The target was the DNA-binding protein HU-beta from Spiroplasma. Its site combined a largely hydrophobic face of helices and strands with neighboring loops, and the binder was a helical miniprotein of 82 residues.

Target sequence: MKKVMINDLAKQLASKANLTQKRSKELINLTFELISDELTNDNEVLISNFGKFKTINVNREETVLKQEQYKIRASKTVSFSSAKKFNQYFRRVNHE

Starting binder: SAFQQMMINLFIRYIKNLKKKGVKDEELADTFLNQAYNLAKESKEGFEMAEDLTKEFLKKFPGEAAEIAKKGWEVIKKKFGQ

A model of the two together, with the target as the first chain:
Amino acid sequence: MKKVMINDLAKQLASKANLTQKRSKELINLTFELISDELTNDNEVLISNFGKFKTINVNREETVLKQEQYKIRASKTVSFSSAKKFNQYFRRVNHE
Amino acid sequence: SAFQQMMINLFIRYIKNLKKKGVKDEELADTFLNQAYNLAKESKEGFEMAEDLTKEFLKKFPGEAAEIAKKGWEVIKKKFGQ
Repeated sequence: MKKVMINDLAKQLASKANLTQKRSKELINLTFELISDELTNDNEVLISNFGKFKTINVNREETVLKQEQYKIRASKTVSFSSAKKFNQYFRRVNHE
Repeated sequence: SAFQQMMINLFIRYIKNLKKKGVKDEELADTFLNQAYNLAKESKEGFEMAEDLTKEFLKKFPGEAAEIAKKGWEVIKKKFGQ
């Protein structure tokens, strides 16, 4: 199994979009920077057929970390839900 | 993997943005630890991603945030690091 890295994707984007590899990597990074910025403003980002980014409120069970004399306090964090959340969709397609 | 690398970079930037908004190191570390805990809880692959995220957090947020994160990460490793 081949592990594809960001530089490999930038090379493919550069070829398909007639850009330099450097510029392609910059655009990939900028895309994720824009997503982070929207999440910082408590906005959701939905990318069709890929997934959804959102913030969630997290309450940790004190008991698990209390035994180690450490507690993670309630806070927001980032959640990503992939297109694989459409497992029911894939099941319907496979039954045809 | 490219996806894991991009997701780590996204999370680190999110925390960096919080710091720019005046969020204090204690909360920055808690935000990281909540993310690392959620990843480590889900699967072995999630635990590996949490390890990589931890390395990046400690590199990018030294000082008090790093000290708090190290302590919490050791607890997460003990719970899920098998």

Every structure and binding effect here was computed, not measured. Each step altered the baseline, meaning the best design up to that point.

Let's begin with Phe11Tyr and Asp30Leu, which the model suggested left affinity about where it was. On binder helix 1, either ring at position 11 rested against target Val78. On helix 2, Leu30 traded a salt bridge to target Arg73 for contact with Tyr70, but binder Glu27 paired with that arginine, perhaps compensating. Neither substitution was kept.

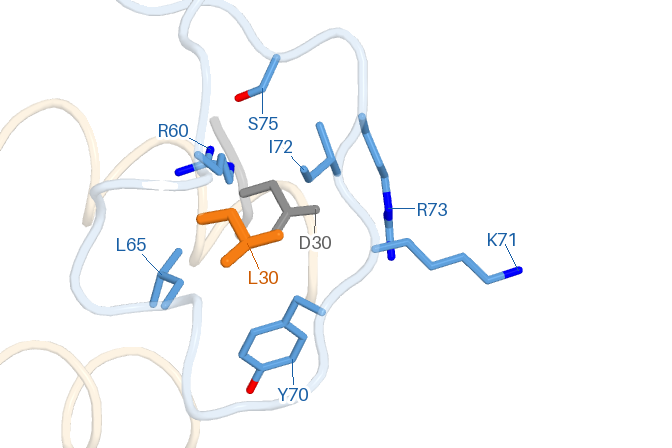
Asp30Leu near target Tyr70 and Arg73, with the old side chain gray, the new one orange and target residues blue. Here and below, any dashes link polar atoms that lie close in one sampled model; the discussion ignores those that don't recur across predictions.

Against the baseline, Gln5Glu, Gln35Phe and Ile68Arg likely won on predicted binding. Glu5, on helix 1, stayed against target Met5 and Ile6 and added a hydrogen bond to the Ile6 backbone. Phe35, on helix 2, replaced hydrogen bonds to target Thr77 and Val78 with nonpolar contact that plausibly suited the valine. Arg68, on helix 4, added hydrogen bonds at target Tyr70 and Lys71, despite the like-charged Arg73 nearby. All three were carried forward, with the credit undivided.

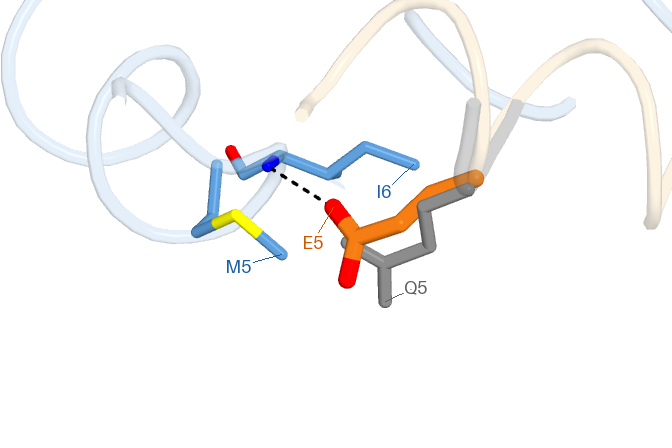
Gln5Glu beside target Met5 and Ile6.

Introduced into this binder, Ala2Glu and Tyr37Trp were a large predicted setback. Ala2, on helix 1, had nestled against target Met5, Ile6 and Leu9, while Tyr37, on helix 2, had touched target Arg60. The variant could not be placed reliably, though a charge among those nonpolar residues was a reasonable suspect.

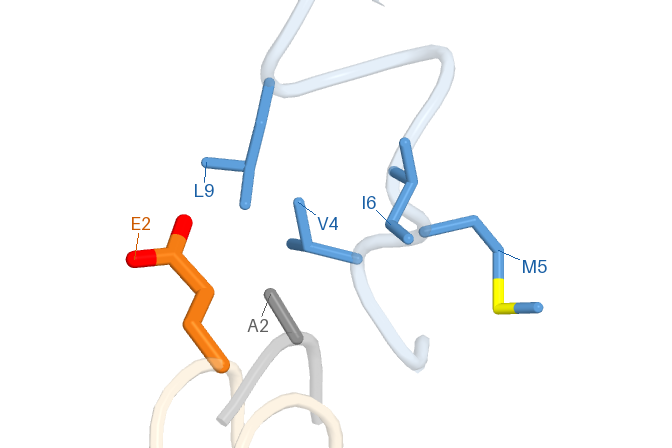
Ala2Glu with target Val4, Met5, Ile6 and Leu9.

With Asn9Lys and Lys44Pro, the complex was expected to form more readily. Position 9, on helix 1, only grazed target Asn29 before and after, and position 44, on helix 3, made no lasting contact. The contacts did not explain the gain, but both substitutions joined the baseline.

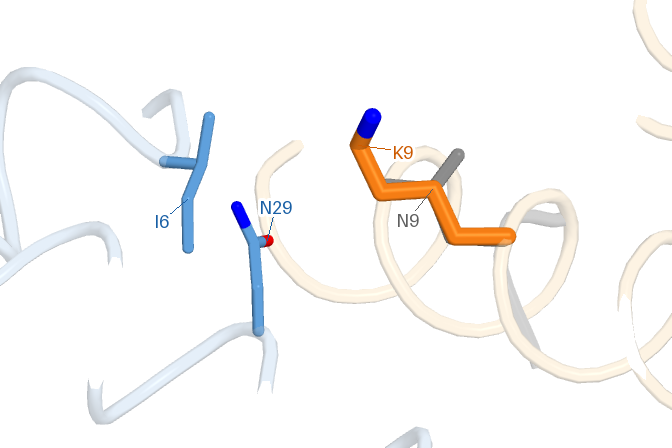
Asn9Lys near target Ile6 and Asn29.

The model suggested that Asp30Asn, Phe35Trp and Gly72Asn left affinity far lower. Asn30 lost the salt bridge to target Arg73, and Asn72, on helix 4, drew closer to target Tyr70. The larger Trp35 met target Thr77 instead of Val78, and binder Thr31 lost its hold on Thr77. Since Leu30 had been tolerated, the missing charge alone seemed an insufficient explanation.

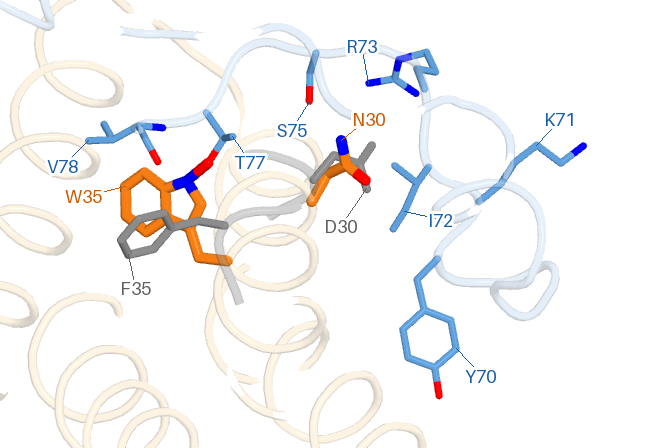
Asp30Asn and Phe35Trp with target Arg73, Thr77 and Val78.

Against the baseline, Phe3Ile, Glu5Asn and Phe11Met likely lost heavily on predicted binding. These helix 1 positions had touched target Phe50 and Phe80, Met5 and Ile6, and Val78, respectively. No trustworthy arrangement emerged, so lost aromatic packing was only one possible cause.

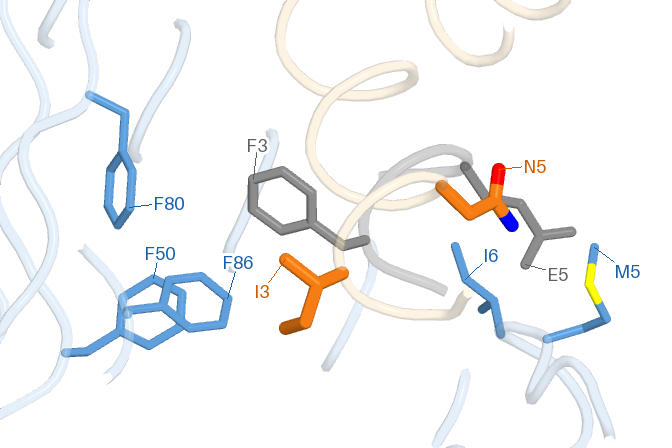
Glu5Asn and Phe3Ile with target Met5, Ile6, Phe50 and Phe80.

Ala2Met, Glu26Pro and Asn38Leu were a major setback for modelled binding. Met2 only brushed target Val4 and Leu9, losing alanine's backbone hydrogen bond to Val4, which suggested there was little room here. On helix 2, Pro26 gave up a salt bridge to target Arg73, and position 38 remained marginal.

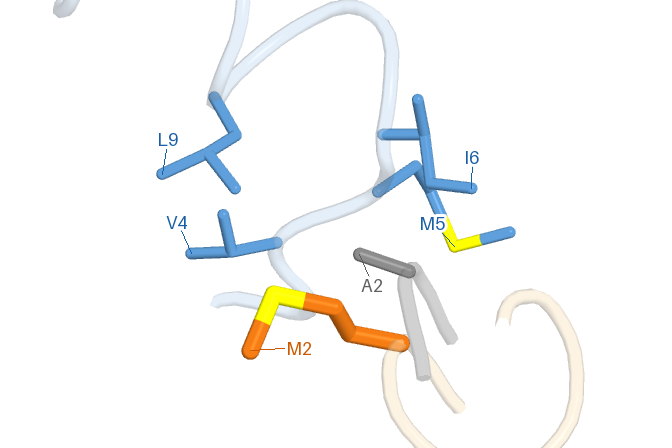
Ala2Met with target Val4, Met5, Ile6 and Leu9.

With Leu10Phe, Phe11Leu and Phe35Ile, the complex was predicted to form far less readily. Leu10, on helix 1, had fitted among target Phe32, Ile35, Ser36 and Phe53, and both binder phenylalanines had touched target Val78. The new placement was uncertain, but every replacement was hydrophobic, so shape probably mattered too.

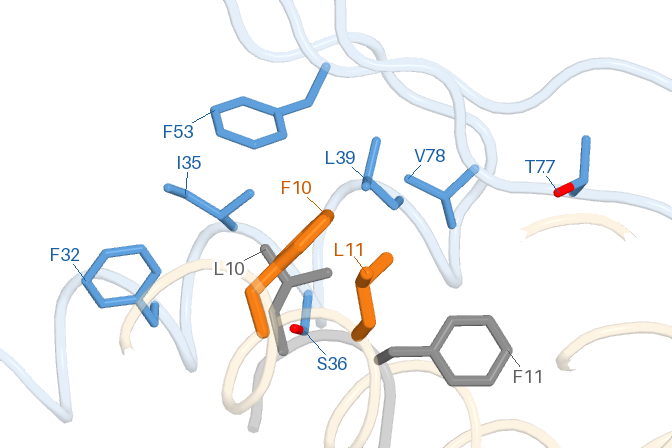
Leu10Phe and Phe11Leu with target Phe32, Ile35, Phe53 and Val78.

The model suggested that Ile15Ala, Lys41Glu and Met49Ala left affinity higher. These positions, on helices 1, 2 and 3, had made no persistent contact, and only Glu41 now skimmed the target, at Arg60. Swapping a positive charge for a negative one may have helped there. Elsewhere, binder Leu10 reached target Val78 as Phe11 left it, and binder Asp30 gained hydrogen bonds to target Arg73 and Ser75. The trio became part of the baseline.

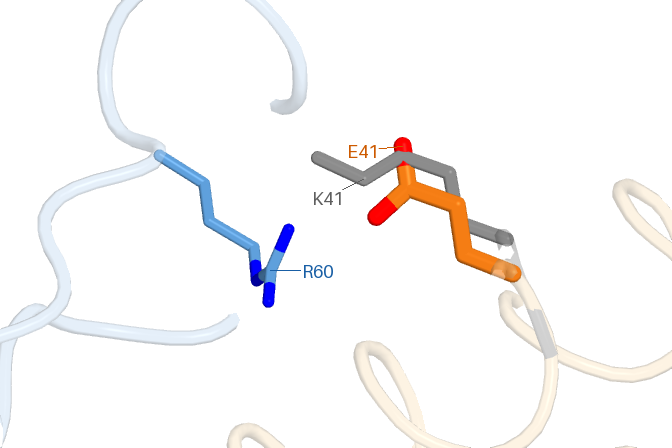
Lys41Glu near target Arg60.

Against that baseline, Met6Val, Asn38Glu and Lys71Trp likely lost badly on predicted binding. On helix 1, the shorter Val6 kept target Ile6 and Phe32 but no longer reached Ile28, and binder Leu10 slipped off Phe32. Glu38 lost a hydrogen bond to target Arg60, while Trp71, on helix 4, still touched target Tyr70. A loosened hydrophobic patch was one plausible reading.

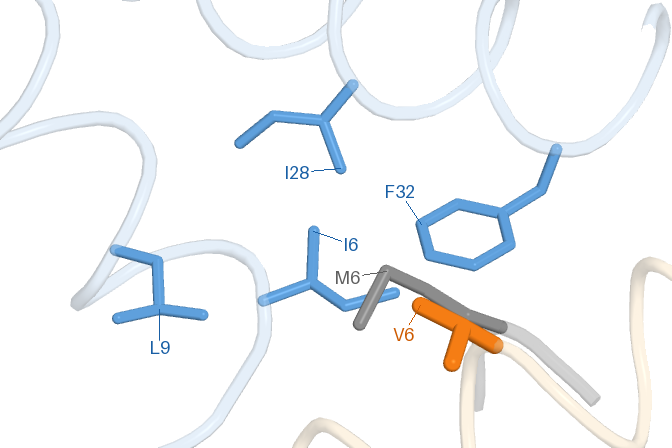
Met6Val with target Ile6, Leu9, Ile28 and Phe32.

Introducing Ala2Arg and Leu10Glu was a severe predicted setback. Both put charges where nonpolar side chains had been enclosed, around target Ile6 and Phe32 respectively. Burying charge is generally costly, although no dependable complex was obtained to show this.

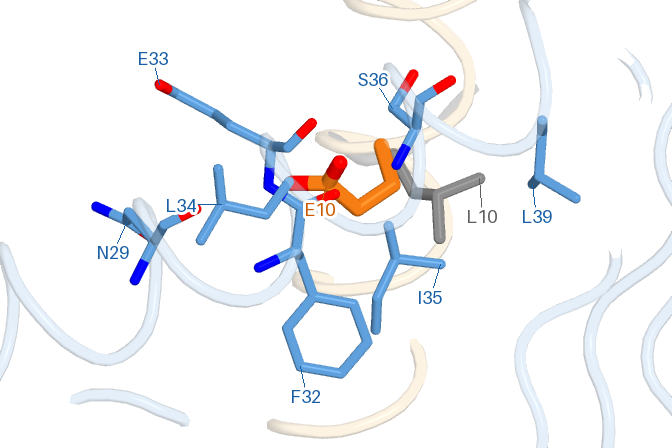
Leu10Glu, overlaid on the baseline's pose, near target Phe32, Ile35 and Ser36.

With Arg13Asn, Leu58Ile and Lys60Gln, the complex was expected to form about as readily. Asn13, on helix 1, surrendered arginine's salt bridges to target Glu33 and Asp37, while the two helix 3 positions stayed off the interface. Perhaps water competed for those charges, making the bridges worth little. The baseline stood.

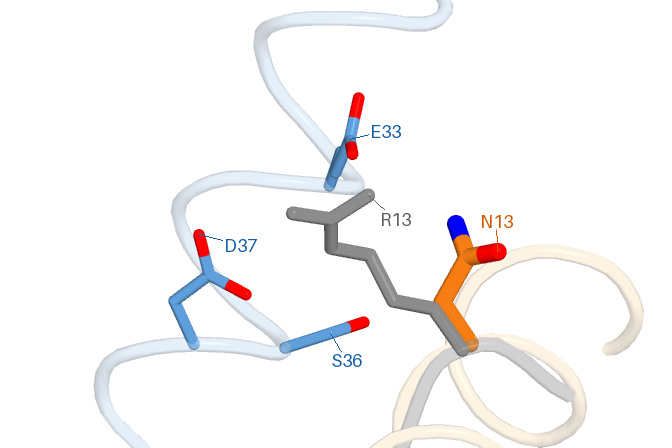
Arg13Asn with target Glu33, Ser36 and Asp37.

The model suggested that Leu33Asn, Asn34Lys and Lys71Val left affinity lower. On helix 2, Asn33 moved from target Ile72 to Val64, and Lys34 exchanged hydrogen bonds to target Arg60, Arg73 and Ser75 for a salt bridge with Glu62. Val71 met target Leu65 instead of Tyr70, and binder Asp30 let go of target Arg73. The new contacts apparently did not repay the disrupted network.

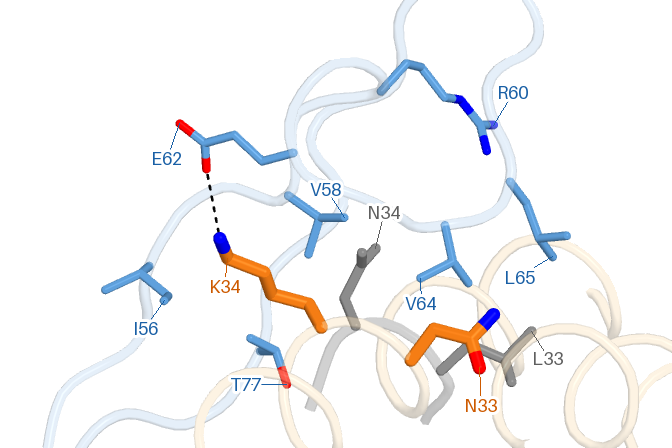
Asn34Lys and Leu33Asn with target Val58, Arg60, Glu62 and Val64.

Against the baseline, Arg13Asn, Lys24Ser and Leu58Ile likely tied on predicted binding and were not kept. Asn13 again lacked the salt bridges, and neither Ser24, in a binder loop, nor Ile58 engaged the target.

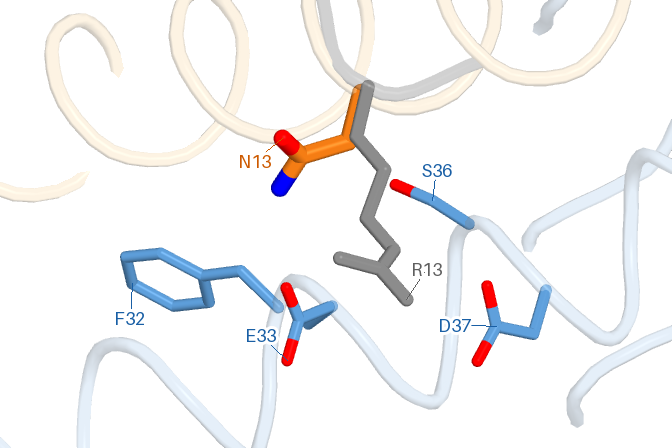
Arg13Asn with target Phe32, Glu33, Ser36 and Asp37.

Lys24Ser and Leu39Met were roughly neutral for modelled binding and were left behind. Neither the loop position nor position 39, on helix 2, held the target before or after.

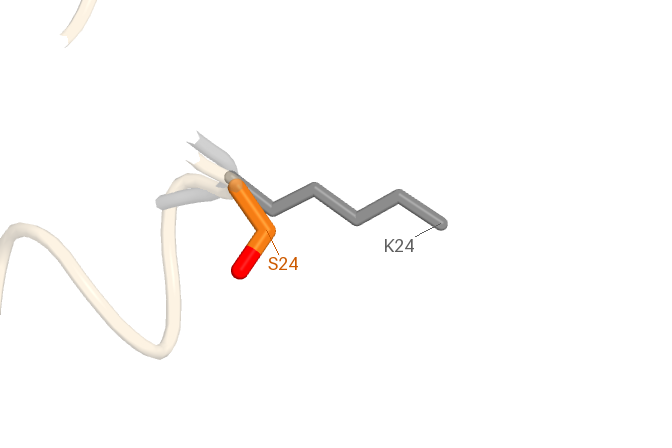
Lys24Ser, with no target residue close enough to draw.

With Leu39Met and Asp52Glu, the complex was expected to form about as readily. Both were conservative swaps away from the interface, the second on helix 3, and neither was adopted.

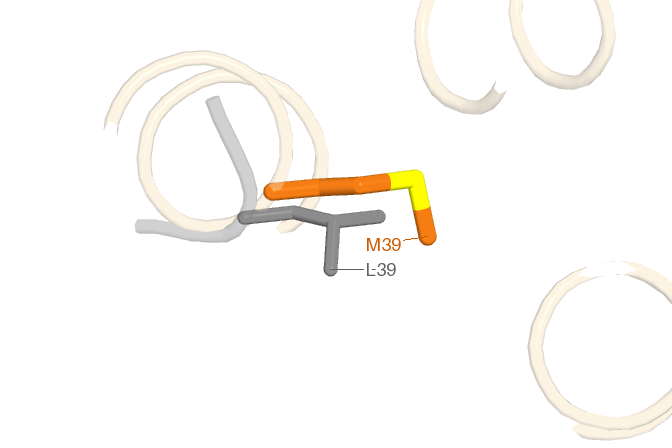
Leu39Met, with no target residue near enough to show.

The model suggested that Lys9Asn, Thr31Ser and Arg68Ile left affinity essentially unchanged. Ser31, on helix 2, preserved threonine's hydrogen bonds to target Lys76 and Thr77. Asn9 and Ile68 made only glancing contact, with target Ile6 and Tyr70 respectively. Undoing those earlier substitutions suggested neither was essential here, but the baseline retained them.

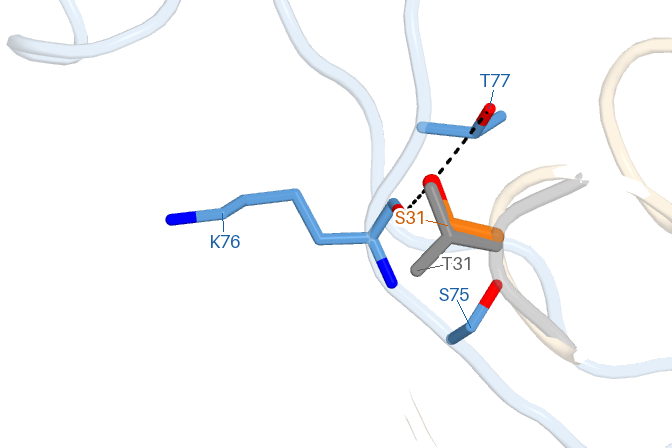
Thr31Ser with target Ser75, Lys76 and Thr77.

Against the baseline, Arg13Asn and Leu39Met likely tied on predicted binding and were set aside. Asn13 scarcely reached target Glu33 and Ser36, and Met39 stayed clear of the target.

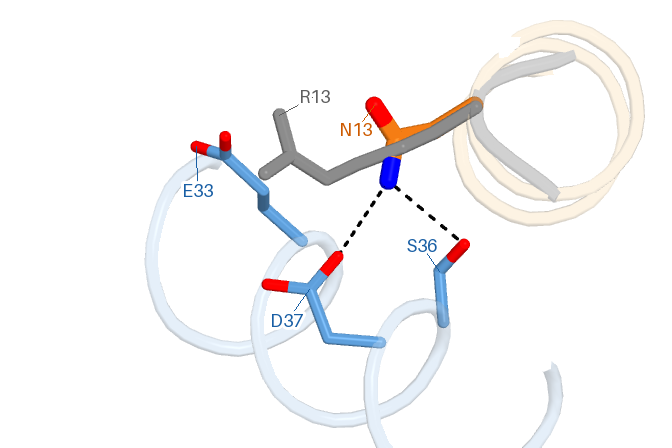
Arg13Asn beside target Glu33, Ser36 and Asp37.

Introduced together, Arg13Asn, Asp52Glu and Leu58Ile were about neutral for predicted binding, leaving the baseline in place. The helix 3 positions made no stable contact, and the salt bridges from position 13 once more appeared dispensable.

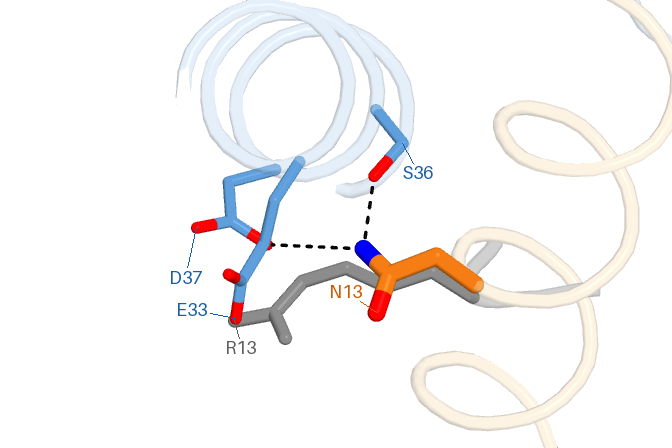
Arg13Asn near target Glu33, Ser36 and Asp37.

The best design therefore carried Gln5Glu, Asn9Lys, Ile15Ala, Gln35Phe, Lys41Glu, Lys44Pro, Met49Ala and Ile68Arg. It was predicted to bind far better than the start, with a confidently modelled interface.

Final binder: SAFQEMMIKLFIRYAKNLKKKGVKDEELADTFLNFAYNLAEESPEGFEAAEDLTKEFLKKFPGEAAERAKKGWEVIKKKFGQ

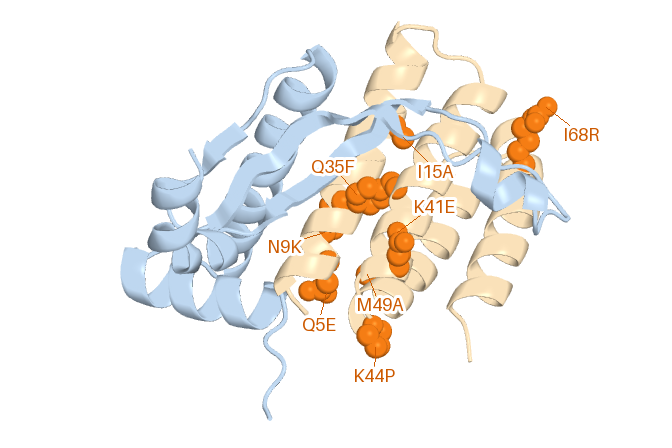
The final complex, with the target pale blue, the binder pale orange and the side chains that differ from the start as orange spheres.

So what did this target want? The predictions favored closely fitted, nonpolar side chains along binder helix 1: a small Ala2 near target Ile6 and Leu9, an aromatic Phe3 against target Phe50 and Phe80, a long Met6 reaching target Ile28, and Leu10 among target Phe32, Ile35 and Phe53. Binder Tyr14 and Phe35 covered target Val78, and position 11 tolerated either phenylalanine or tyrosine.

Around that core, they favored polar partners: binder Glu5 at the target's Ile6 backbone, a small hydroxyl side chain at binder position 31, and binder Asn34 and Asn38 near target Arg60. The salt bridges from binder Arg13, and in one setting Asp30, could be spared.

The substitutions to avoid were bulk or charge at binder positions 2 and 10, a shorter side chain at 6, reshaping Phe35, and disturbing the hydrogen bonds around Asn34. Because substitutions always came in groups, each of these remained an inference from predictions.